The starting design was a nanobody (VHH) directed against a helix-hairpin-helix DNA-binding motif class 1 domain-containing protein from Gammaproteobacteria. It sat on a largely helical surface, which it touched with all three CDR loops and part of its framework. The structures described here, like every effect on binding, came from computation rather than experiment.

Target sequence: MAGTVKKRAKVKNTSSLETIEGVGPKRRQMLLKYMGGLQGLRNASVEEIAKVPGISQGLAEKIFWSLKH

Starting nanobody sequence: QVQLVESGGGLVQPGGSLRLSCAASGFTFSKYFMTWVRQAPGKGPEWIAVIFGDGSYDRTDSTKGRFTISRDNAKNTLYLQMTSLKPEDTALYYCAKESGTRNGKEYRGPGTQVTVSS

Backbone model:
Amino acid sequence: MAGTVKKRAKVKNTSSLETIEGVGPKRRQMLLKYMGGLQGLRNASVEEIAKVPGISQGLAEKIFWSLKH
Amino acid sequence: QVQLVESGGGLVQPGGSLRLSCAASGFTFSKYFMTWVRQAPGKGPEWIAVIFGDGSYDRTDSTKGRFTISRDNAKNTLYLQMTSLKPEDTALYYCAKESGTRNGKEYRGPGTQVTVSS
């Protein structure tokens, strides 16, 4: 129904992770690898995301936000 | 030890403006994204806007163009500039901080009341 689903992050599958600014194909692959897939990534803290190689603290904040909101 | 204290609310006529402030302490403010959330009587909380440590931000469509989130990392302060206020903006406004830990605690202040009425 009108608009309700559109307010959350549109990350519904692994390819849509690249809609997050700063996440290209390599970072997407690393995020999914290190977190055990999309559900593992959705459950990860900012600190855990920031431990993925190539992911800064600032980028981890944005990934966390996009997956939770 | 995390403390968030909002201020700047009040009674304002439709079309008016307010600037809300959120004073933060007990954590390294610049490292964390911050949000504004509002809650109208009888309704659940509604996310308004988010600002990241680098100053980039996003905001909900429902307040598009009327509310702007900002931060001053040197003063540990978060702001919400509200313009063109409408009666439906009447709510208790809170700032919020995510812990960033596995258990995901969220810290909120007590809020500041905004009432828009003619």
């Amino acid at each position: 129904m009108a608009g309700t689903v559109k307010k959350r992050a549109k990350v519904k599958n692994t390819s849509s992770l690249e809609t997050i600014e700063g996440v290209g194909p390599k970072r997407r692959q690393m995020l999914l690898k290190y977190m055990g897939g999309l559900q593992g990534l959705r459950n990860a803290s900012v600190e855990e995301i920031a431990k993925v190689p190539g992911i800064s603290q600032g980028l981890a904040e944005k990934i966390f936000w996009s997956l939770k909101h | 030890q995390v403390q968030l204290v909002e201020s700047g609310g009040g009674l304002v006529q439709p079309g008016g403006s307010l600037r809300l402030s959120c004073a933060a302490s007990g954590f390294t403010f610049s490292k964390y994204f911050m949000t504004w959330v509002r809650q109208a009587p009888g309704k659940g909380p509604e996310w308004i806007a988010v600002i990241f440590g680098d100053g980039s931000y996003d905001r909900t469509d429902s307040t598009k163009g009327r509310f702007t989130i900002s931060r001053d990392n040197a003063k540990n302060t978060l702001y919400l500039q509200m313009t063109s206020l409408k009666p439906e903006d009447t709510a208790l406004y809170y700032c919020a901080k995510e812990s960033g830990t596995r258990n995901g605690k969220e810290y909120r202040g007590p809020g500041t009341q905004v009432t828009v009425s003619s």

Residues are numbered sequentially along each chain, not by an antibody convention. At the center of the interface was target W65, surrounded by the binder's F33 and T35 (CDR1), W47 (framework), and V50 and F52 (CDR2). F33 also rested against target E61 and F64, and F52 against target E61 and K62. Binder D54 and S56 held that lysine with a salt bridge and a hydrogen bond, respectively. In CDR3, E98 lay against target F64, and R102 paired with target E48.

## Position 32: Y to N

The first mutant, Y to N at position 32, was predicted to bind more tightly than the starting design and became the current lead. Both side chains only grazed target E61 from CDR1, but the nanobody settled differently. Binder E98 left target F64 for a salt bridge with K68 and a hydrogen bond to H69, while binder G100 formed a main-chain hydrogen bond with target V46. The benefit therefore seemed indirect, with the smaller residue allowing CDR3 a better seat.

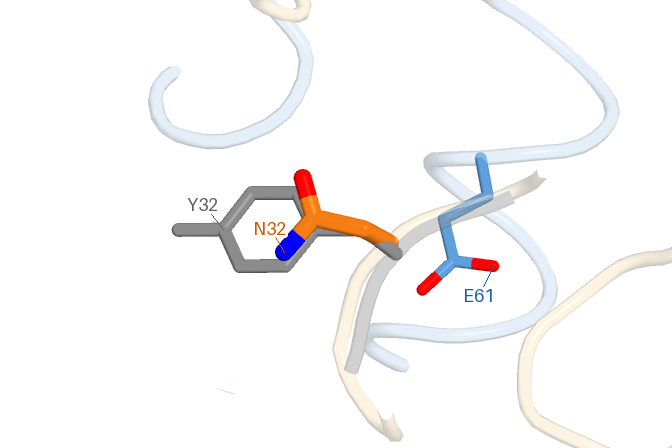
Y to N at position 32 beside target E61, with the old side chain in gray, the new one in orange and the target in blue. Here and below, any dashes link polar atoms that lie close in one sampled model; a bond that most other predictions lack is treated as absent in the text.

## Position 100: G to Y

With G to Y at position 100, computed binding went down, and the lead was kept. The tyrosine preserved the backbone bond from CDR3 to target V46 and added packing against V46 and E61. Elsewhere, binder D58 lost a salt bridge with target R8, a cost that the new packing may not have repaid.

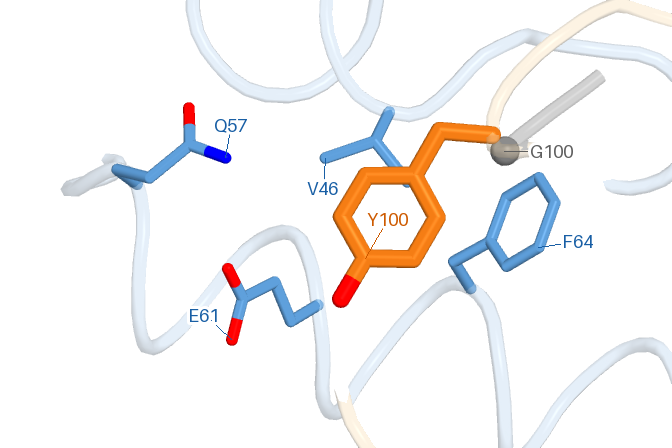
G to Y at position 100, with target V46, Q57, E61 and F64.

## Position 98: E to R

E to R at position 98 was disfavored by the calculation and was not retained. The glutamate had paired with target K68 and hydrogen-bonded to H69, whereas the mutant could not be placed reliably. In this lead, reversing the charge probably exchanged an attraction to the lysine for a repulsion.

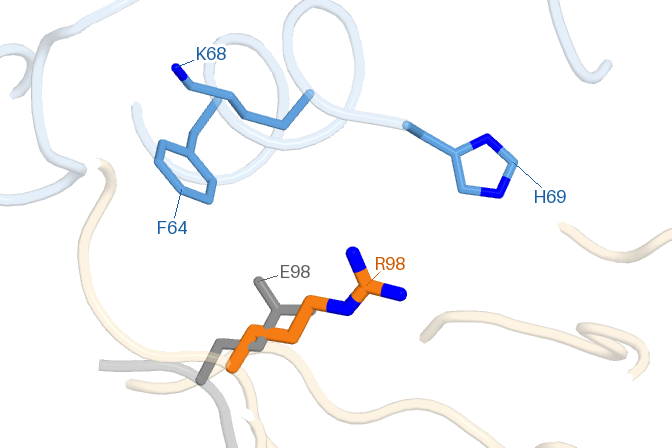
E to R at position 98, with target F64, K68 and H69.

## Position 54: D to Y

The substitution D to Y at position 54 was predicted to diminish binding and was set aside. A salt bridge from CDR2 to target K62 gave way to contact with target G58. Binder K31 also lost a backbone hydrogen bond to target Q57, and binder D58 its pairing with target R8. A neutral ring was apparently a poor replacement for a carboxylate facing a lysine.

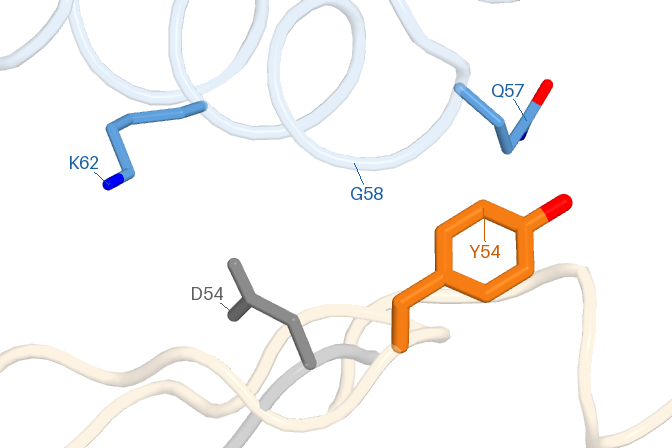
D to Y at position 54, with target Q57, G58 and K62.

## Position 52: F to W

F to W at position 52 brought a large predicted loss, leaving the lead unchanged. The phenylalanine had fitted against target E61, K62 and W65, but with tryptophan the model found no convincing arrangement of the complex. The larger indole may have been too bulky for this spot on the helix.

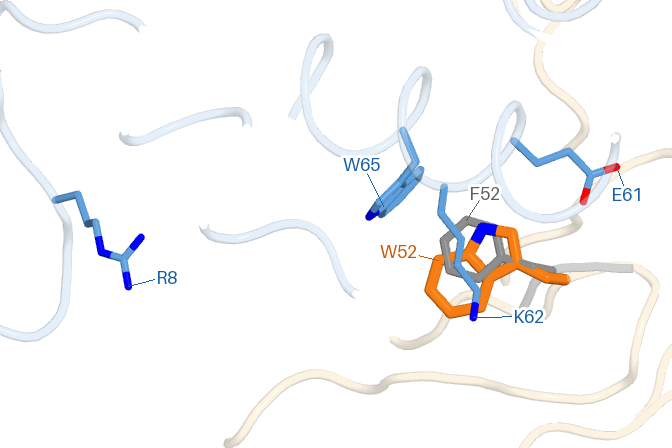
F to W at position 52, with target R8, E61, K62 and W65.

## Position 53: G to Y

With G to Y at position 53, the nanobody was predicted to bind more weakly, so the lead stood. This CDR2 glycine's backbone hydrogen bond to target E61 was replaced by ring packing against target G58. Although binder F33 picked up a backbone bond to E61, the links from binder K31 to target Q57 and binder D58 to target R8 disappeared. The lost polar contacts may have outweighed the additions.

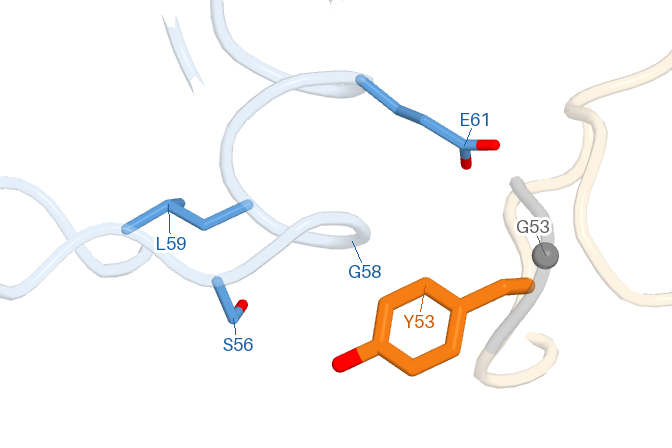
G to Y at position 53, with target S56, G58, L59 and E61.

## Position 53: G to R

G to R at position 53 was predicted to boost binding, and this mutant became the current lead. The arginine lay along target Q57 and G58 and formed a salt bridge with E61 in place of the glycine's backbone bond. As the nanobody shifted, binder R102 regained its pairing with target E48, while binder K31 lost its bond to Q57 and binder F52 its contact with E61. Since tyrosine had also reached G58, the positive charge facing the glutamate was a likely source of the advantage.

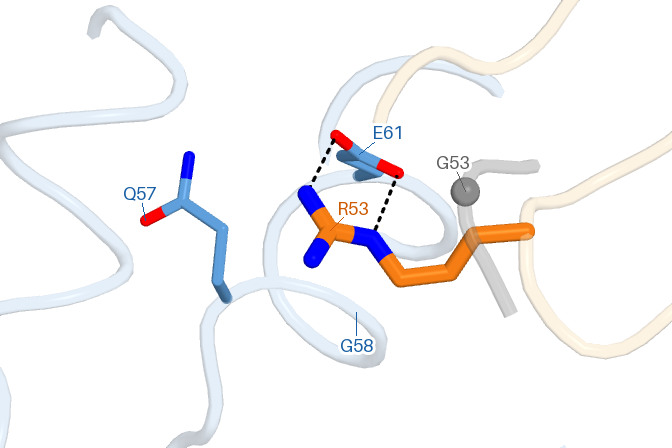
G to R at position 53, with target Q57, G58 and E61.

## Position 100: G to Y alongside R53

Made in the lead carrying N32 and R53, G to Y at position 100 gave a predicted gain and was carried forward. The backbone bond to target V46 was joined by others to S45 and E47. The ring again rested against V46 and E61, and now the side chain also hydrogen-bonded to E61. Binder W47 gained contact with target R8. The shift that accompanied R53 had perhaps positioned CDR3 to make polar contacts that the same substitution had missed earlier.

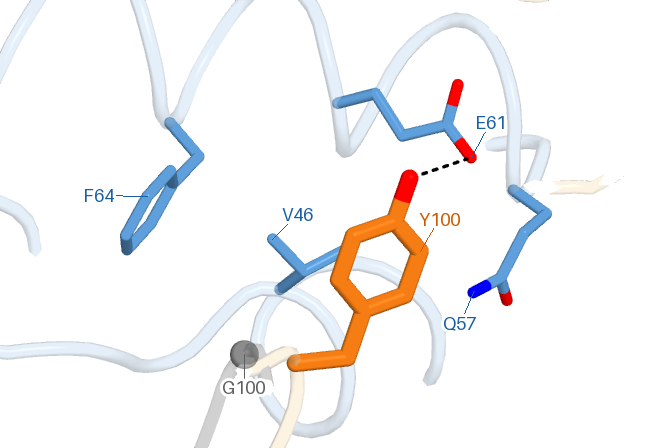
G to Y at position 100 in the R53 background, with target V46, Q57, E61 and F64.

## Position 53: R to K

R to K at position 53 sent computed binding sharply down, and arginine stayed. Lysine kept the salt bridge and packing with target E61 but no longer lay against Q57 and G58. The nanobody moved, and binder F33 lost contact with E61. Charge alone thus seemed insufficient, and the longer reach and flat guanidinium group of arginine probably mattered too.

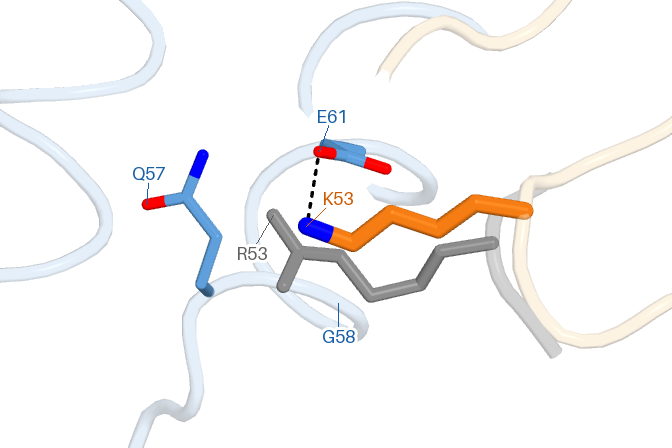
R to K at position 53, with target Q57, G58 and E61.

## Position 100: Y to S

The mutant with Y to S at position 100 was predicted to bind far more weakly than the lead and was dropped. Serine kept the backbone bond and packing with target V46 but gave up the contacts with S45, E47 and E61. In the altered pose, binder R102 traded its salt bridge with target E48 for a hydrogen bond to N43, and binder W47 left target R8. A new backbone bond from binder R53 to E61 apparently could not make up for the missing ring.

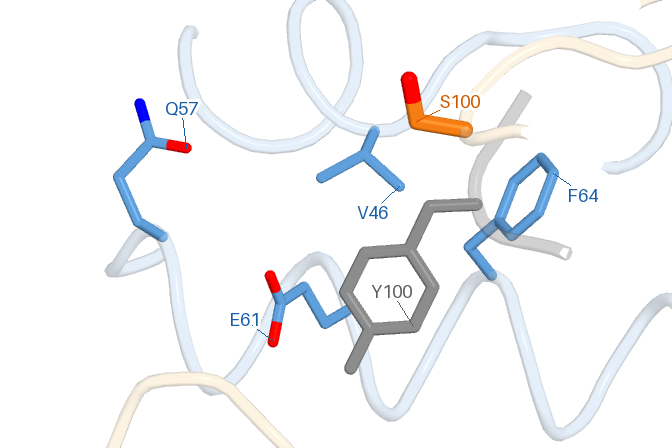
Y to S at position 100, with target V46, Q57, E61 and F64.

## Position 52: F to Q

F to Q at position 52 was strongly disfavored by the calculation and was not kept. No dependable binding mode emerged. A flexible, polar amide presumably could not replace the flat, nonpolar face that phenylalanine had offered to target W65 and the aliphatic parts of E61 and K62.

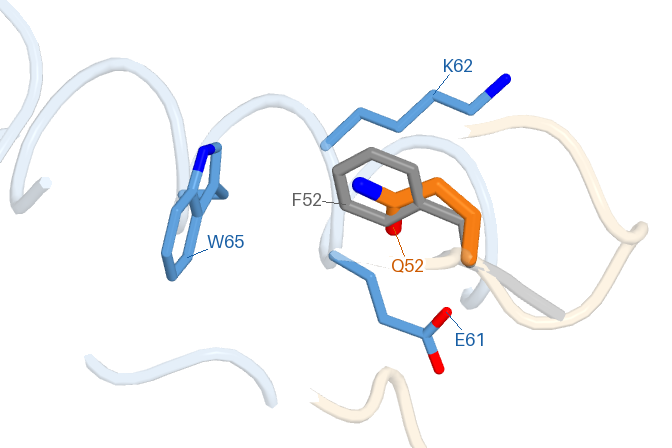
F to Q at position 52, with the mutant laid onto the earlier design's pose beside target E61, K62 and W65.

## Position 54: D to Y alongside R53 and Y100

Repeated in the current lead, D to Y at position 54 produced a large predicted loss, so aspartate remained. The substitution removed the charge that paired with target K62, and this time the complex could not be modelled with confidence. Its failure in both backgrounds suggested a lasting need for that salt bridge.

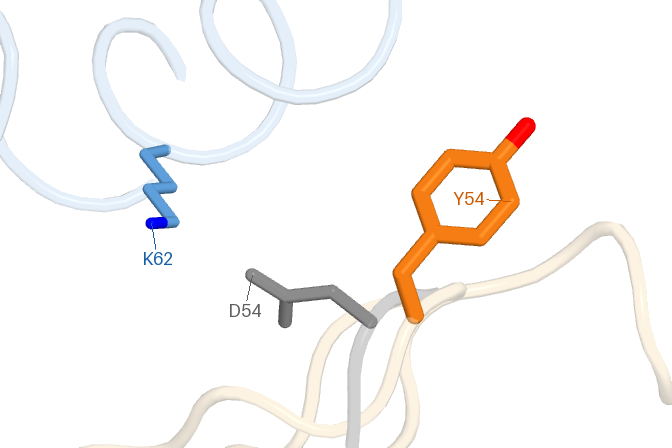
D to Y at position 54, with target K62.

## Position 52: F to Y

F to Y at position 52 was predicted to diminish binding greatly, and the lead was retained. Tyrosine touched the same target residues as phenylalanine, namely E61, K62 and W65, while binder D58 replaced binder W47 against target R8. These contacts did not explain so large an effect. One possibility was the cost of burying a hydroxyl group without a partner.

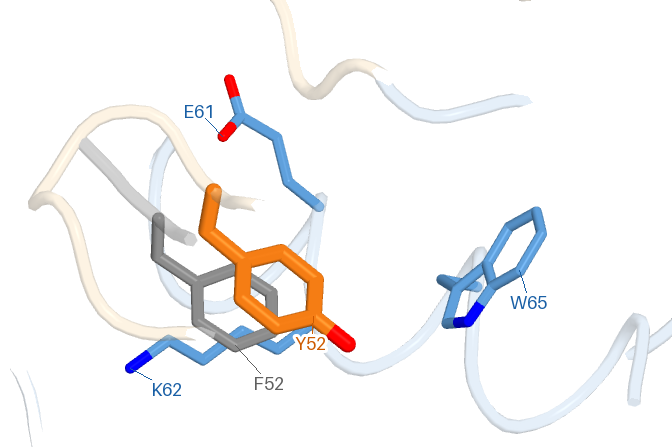
F to Y at position 52, with target E61, K62 and W65.

## Position 100: Y to E

After Y to E at position 100, computed binding fell steeply, and tyrosine was kept. The glutamate merely brushed target S45 and E47, with none of the tyrosine's bonds or packing. The nanobody shifted, and binder E98 lost its hydrogen bond to target H69, although binder F33 and R53 gained backbone bonds to target E61 and binder D58 met target R8. The new carboxylate was probably repelled by target E47 and E61.

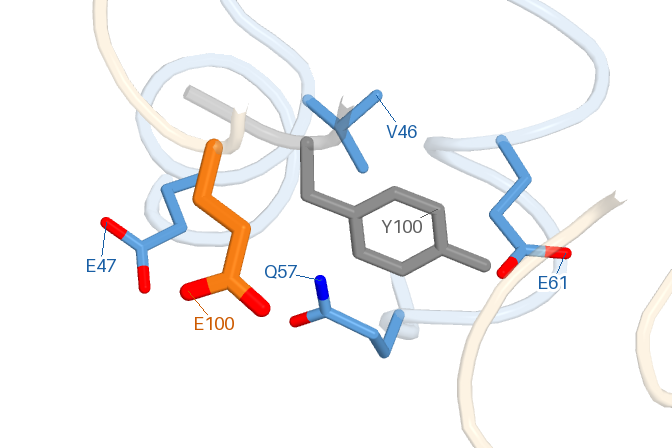
Y to E at position 100, with target V46, E47, Q57 and E61.

## Position 101: T to P

T to P at position 101 was heavily disfavored by the calculation and was discarded. The threonine had made only glancing contact with target S45 and E47, yet the mutant's placement became uncertain. Proline restricts the backbone and lacks an amide hydrogen, so it may have disturbed the stretch of CDR3 that bonded to the target's main chain.

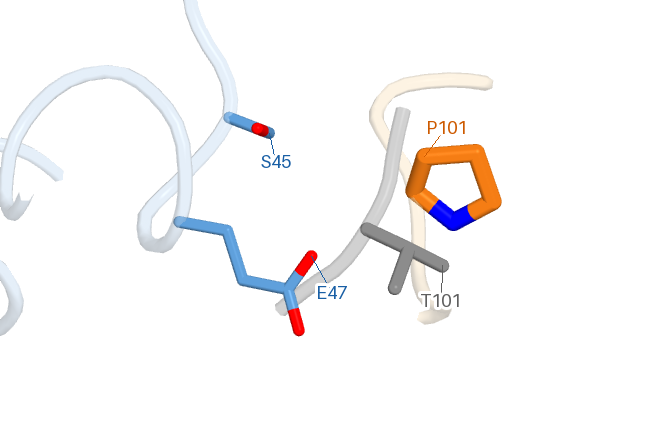
T to P at position 101, with target S45 and E47.

## Position 98: E to R alongside R53 and Y100

When E to R at position 98 was made in this later background, the mutant was predicted to bind more tightly and became the current lead. By then the glutamate had no salt bridge with target K68, only its hydrogen bond to H69. Arginine instead lay against target F64 and K68, and binder R102 gained packing with target N43, A44 and S45, while binder W47 left target R8. With no ion pair to sacrifice, the position could apparently profit from a longer side chain.

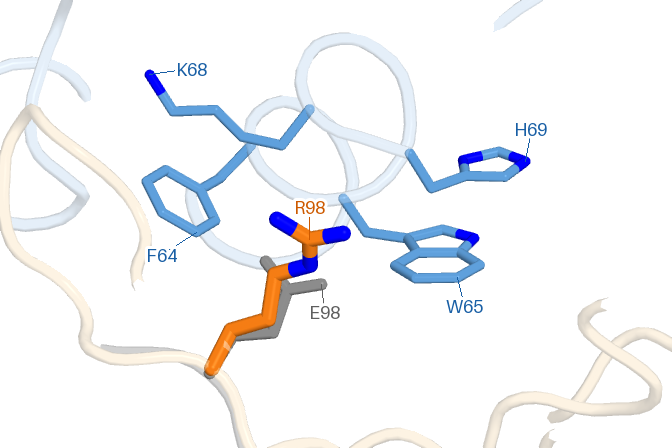
E to R at position 98, with target F64, W65, K68 and H69.

## Position 50: V to M

V to M at position 50 led to a large predicted loss and was not adopted. Both residues touched target W65, but the hydrogen bonds from binder S56 to target K62 and from binder Y100 to target E61 disappeared. Binder R102 lost packing with target A44 and gained it with E48, and binder R53 added packing with E61. The longer methionine may have crowded the tryptophan and strained the surrounding polar contacts.

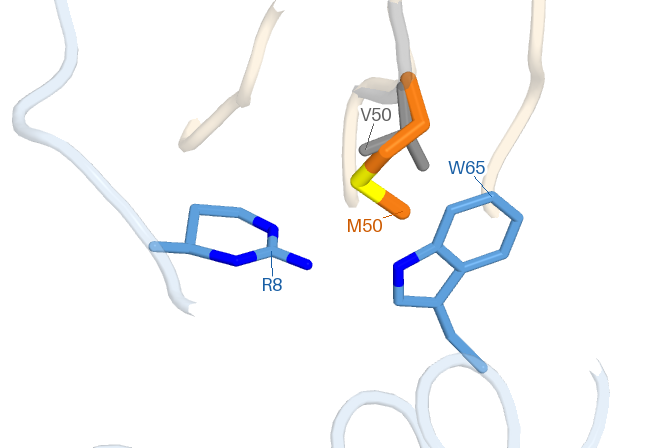
V to M at position 50, with the old binder laid onto the new pose beside target R8 and W65.

## Position 52: F to D

With F to D at position 52, the nanobody was predicted to bind much more weakly, and the lead held. The ring had rested against target K62 and W65, whereas the aspartate mutant had no well-defined placement. Even with a lysine nearby, a short, charged side chain seemed unable to stand in for nonpolar packing.

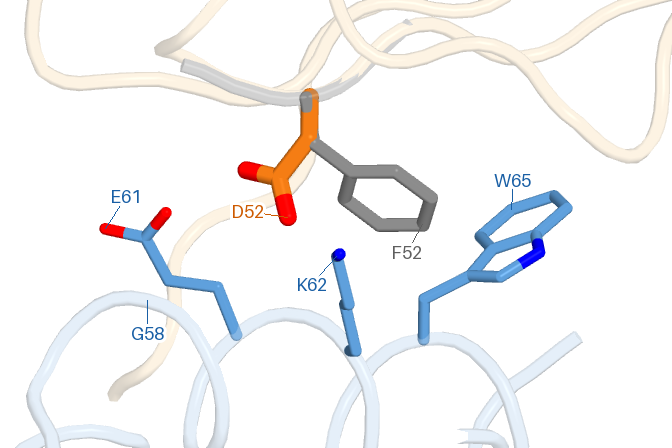
F to D at position 52, with the mutant laid onto the earlier design's pose beside target G58, E61, K62 and W65.

## The final design and what the predictions favored

The best design of the series combined Y to N at position 32, G to R at position 53, E to R at position 98 and G to Y at position 100. It was predicted to bind far more tightly than the starting design, and its interface was modelled with confidence.

Final nanobody sequence: QVQLVESGGGLVQPGGSLRLSCAASGFTFSKNFMTWVRQAPGKGPEWIAVIFRDGSYDRTDSTKGRFTISRDNAKNTLYLQMTSLKPEDTALYYCAKRSYTRNGKEYRGPGTQVTVSS

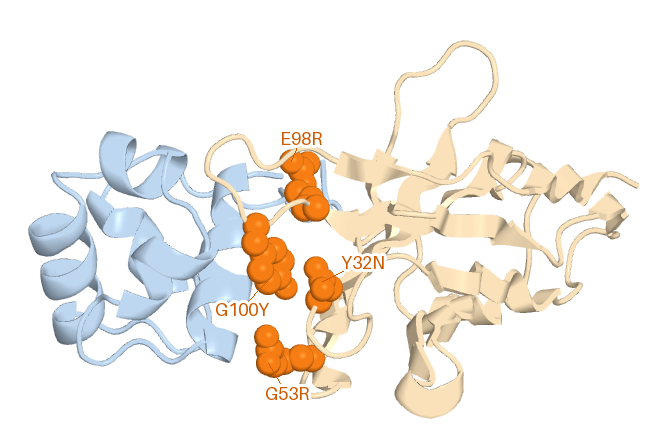
The whole final complex, with the target in pale blue, the binder in pale orange and the side chains that differ from the start as orange spheres.

The predictions favored a closely fitted, mostly nonpolar cradle for target W65, built from binder F33, T35, W47, V50 and F52. Phenylalanine was preferred at position 52 to every alternative tried, and valine to methionine at position 50. Around that core they favored complementary polar groups, with binder R53 facing target E61, binder D54 and S56 facing target K62, and binder R102 facing target E48. Asparagine was preferred to tyrosine at position 32, apparently for its effect on the pose.

In CDR3, the calculation favored tyrosine at position 100, spanning target V46 and E61, and arginine at position 98, against target F64 and K68. Both preferences depended on the rest of the binder, since each substitution had been disfavored in an earlier lead. The changes predicted to be most worth avoiding were added bulk or polarity beside target W65, loss of the acid at position 54, lysine or tyrosine at position 53, a small or acidic replacement for Y100, and proline at position 101.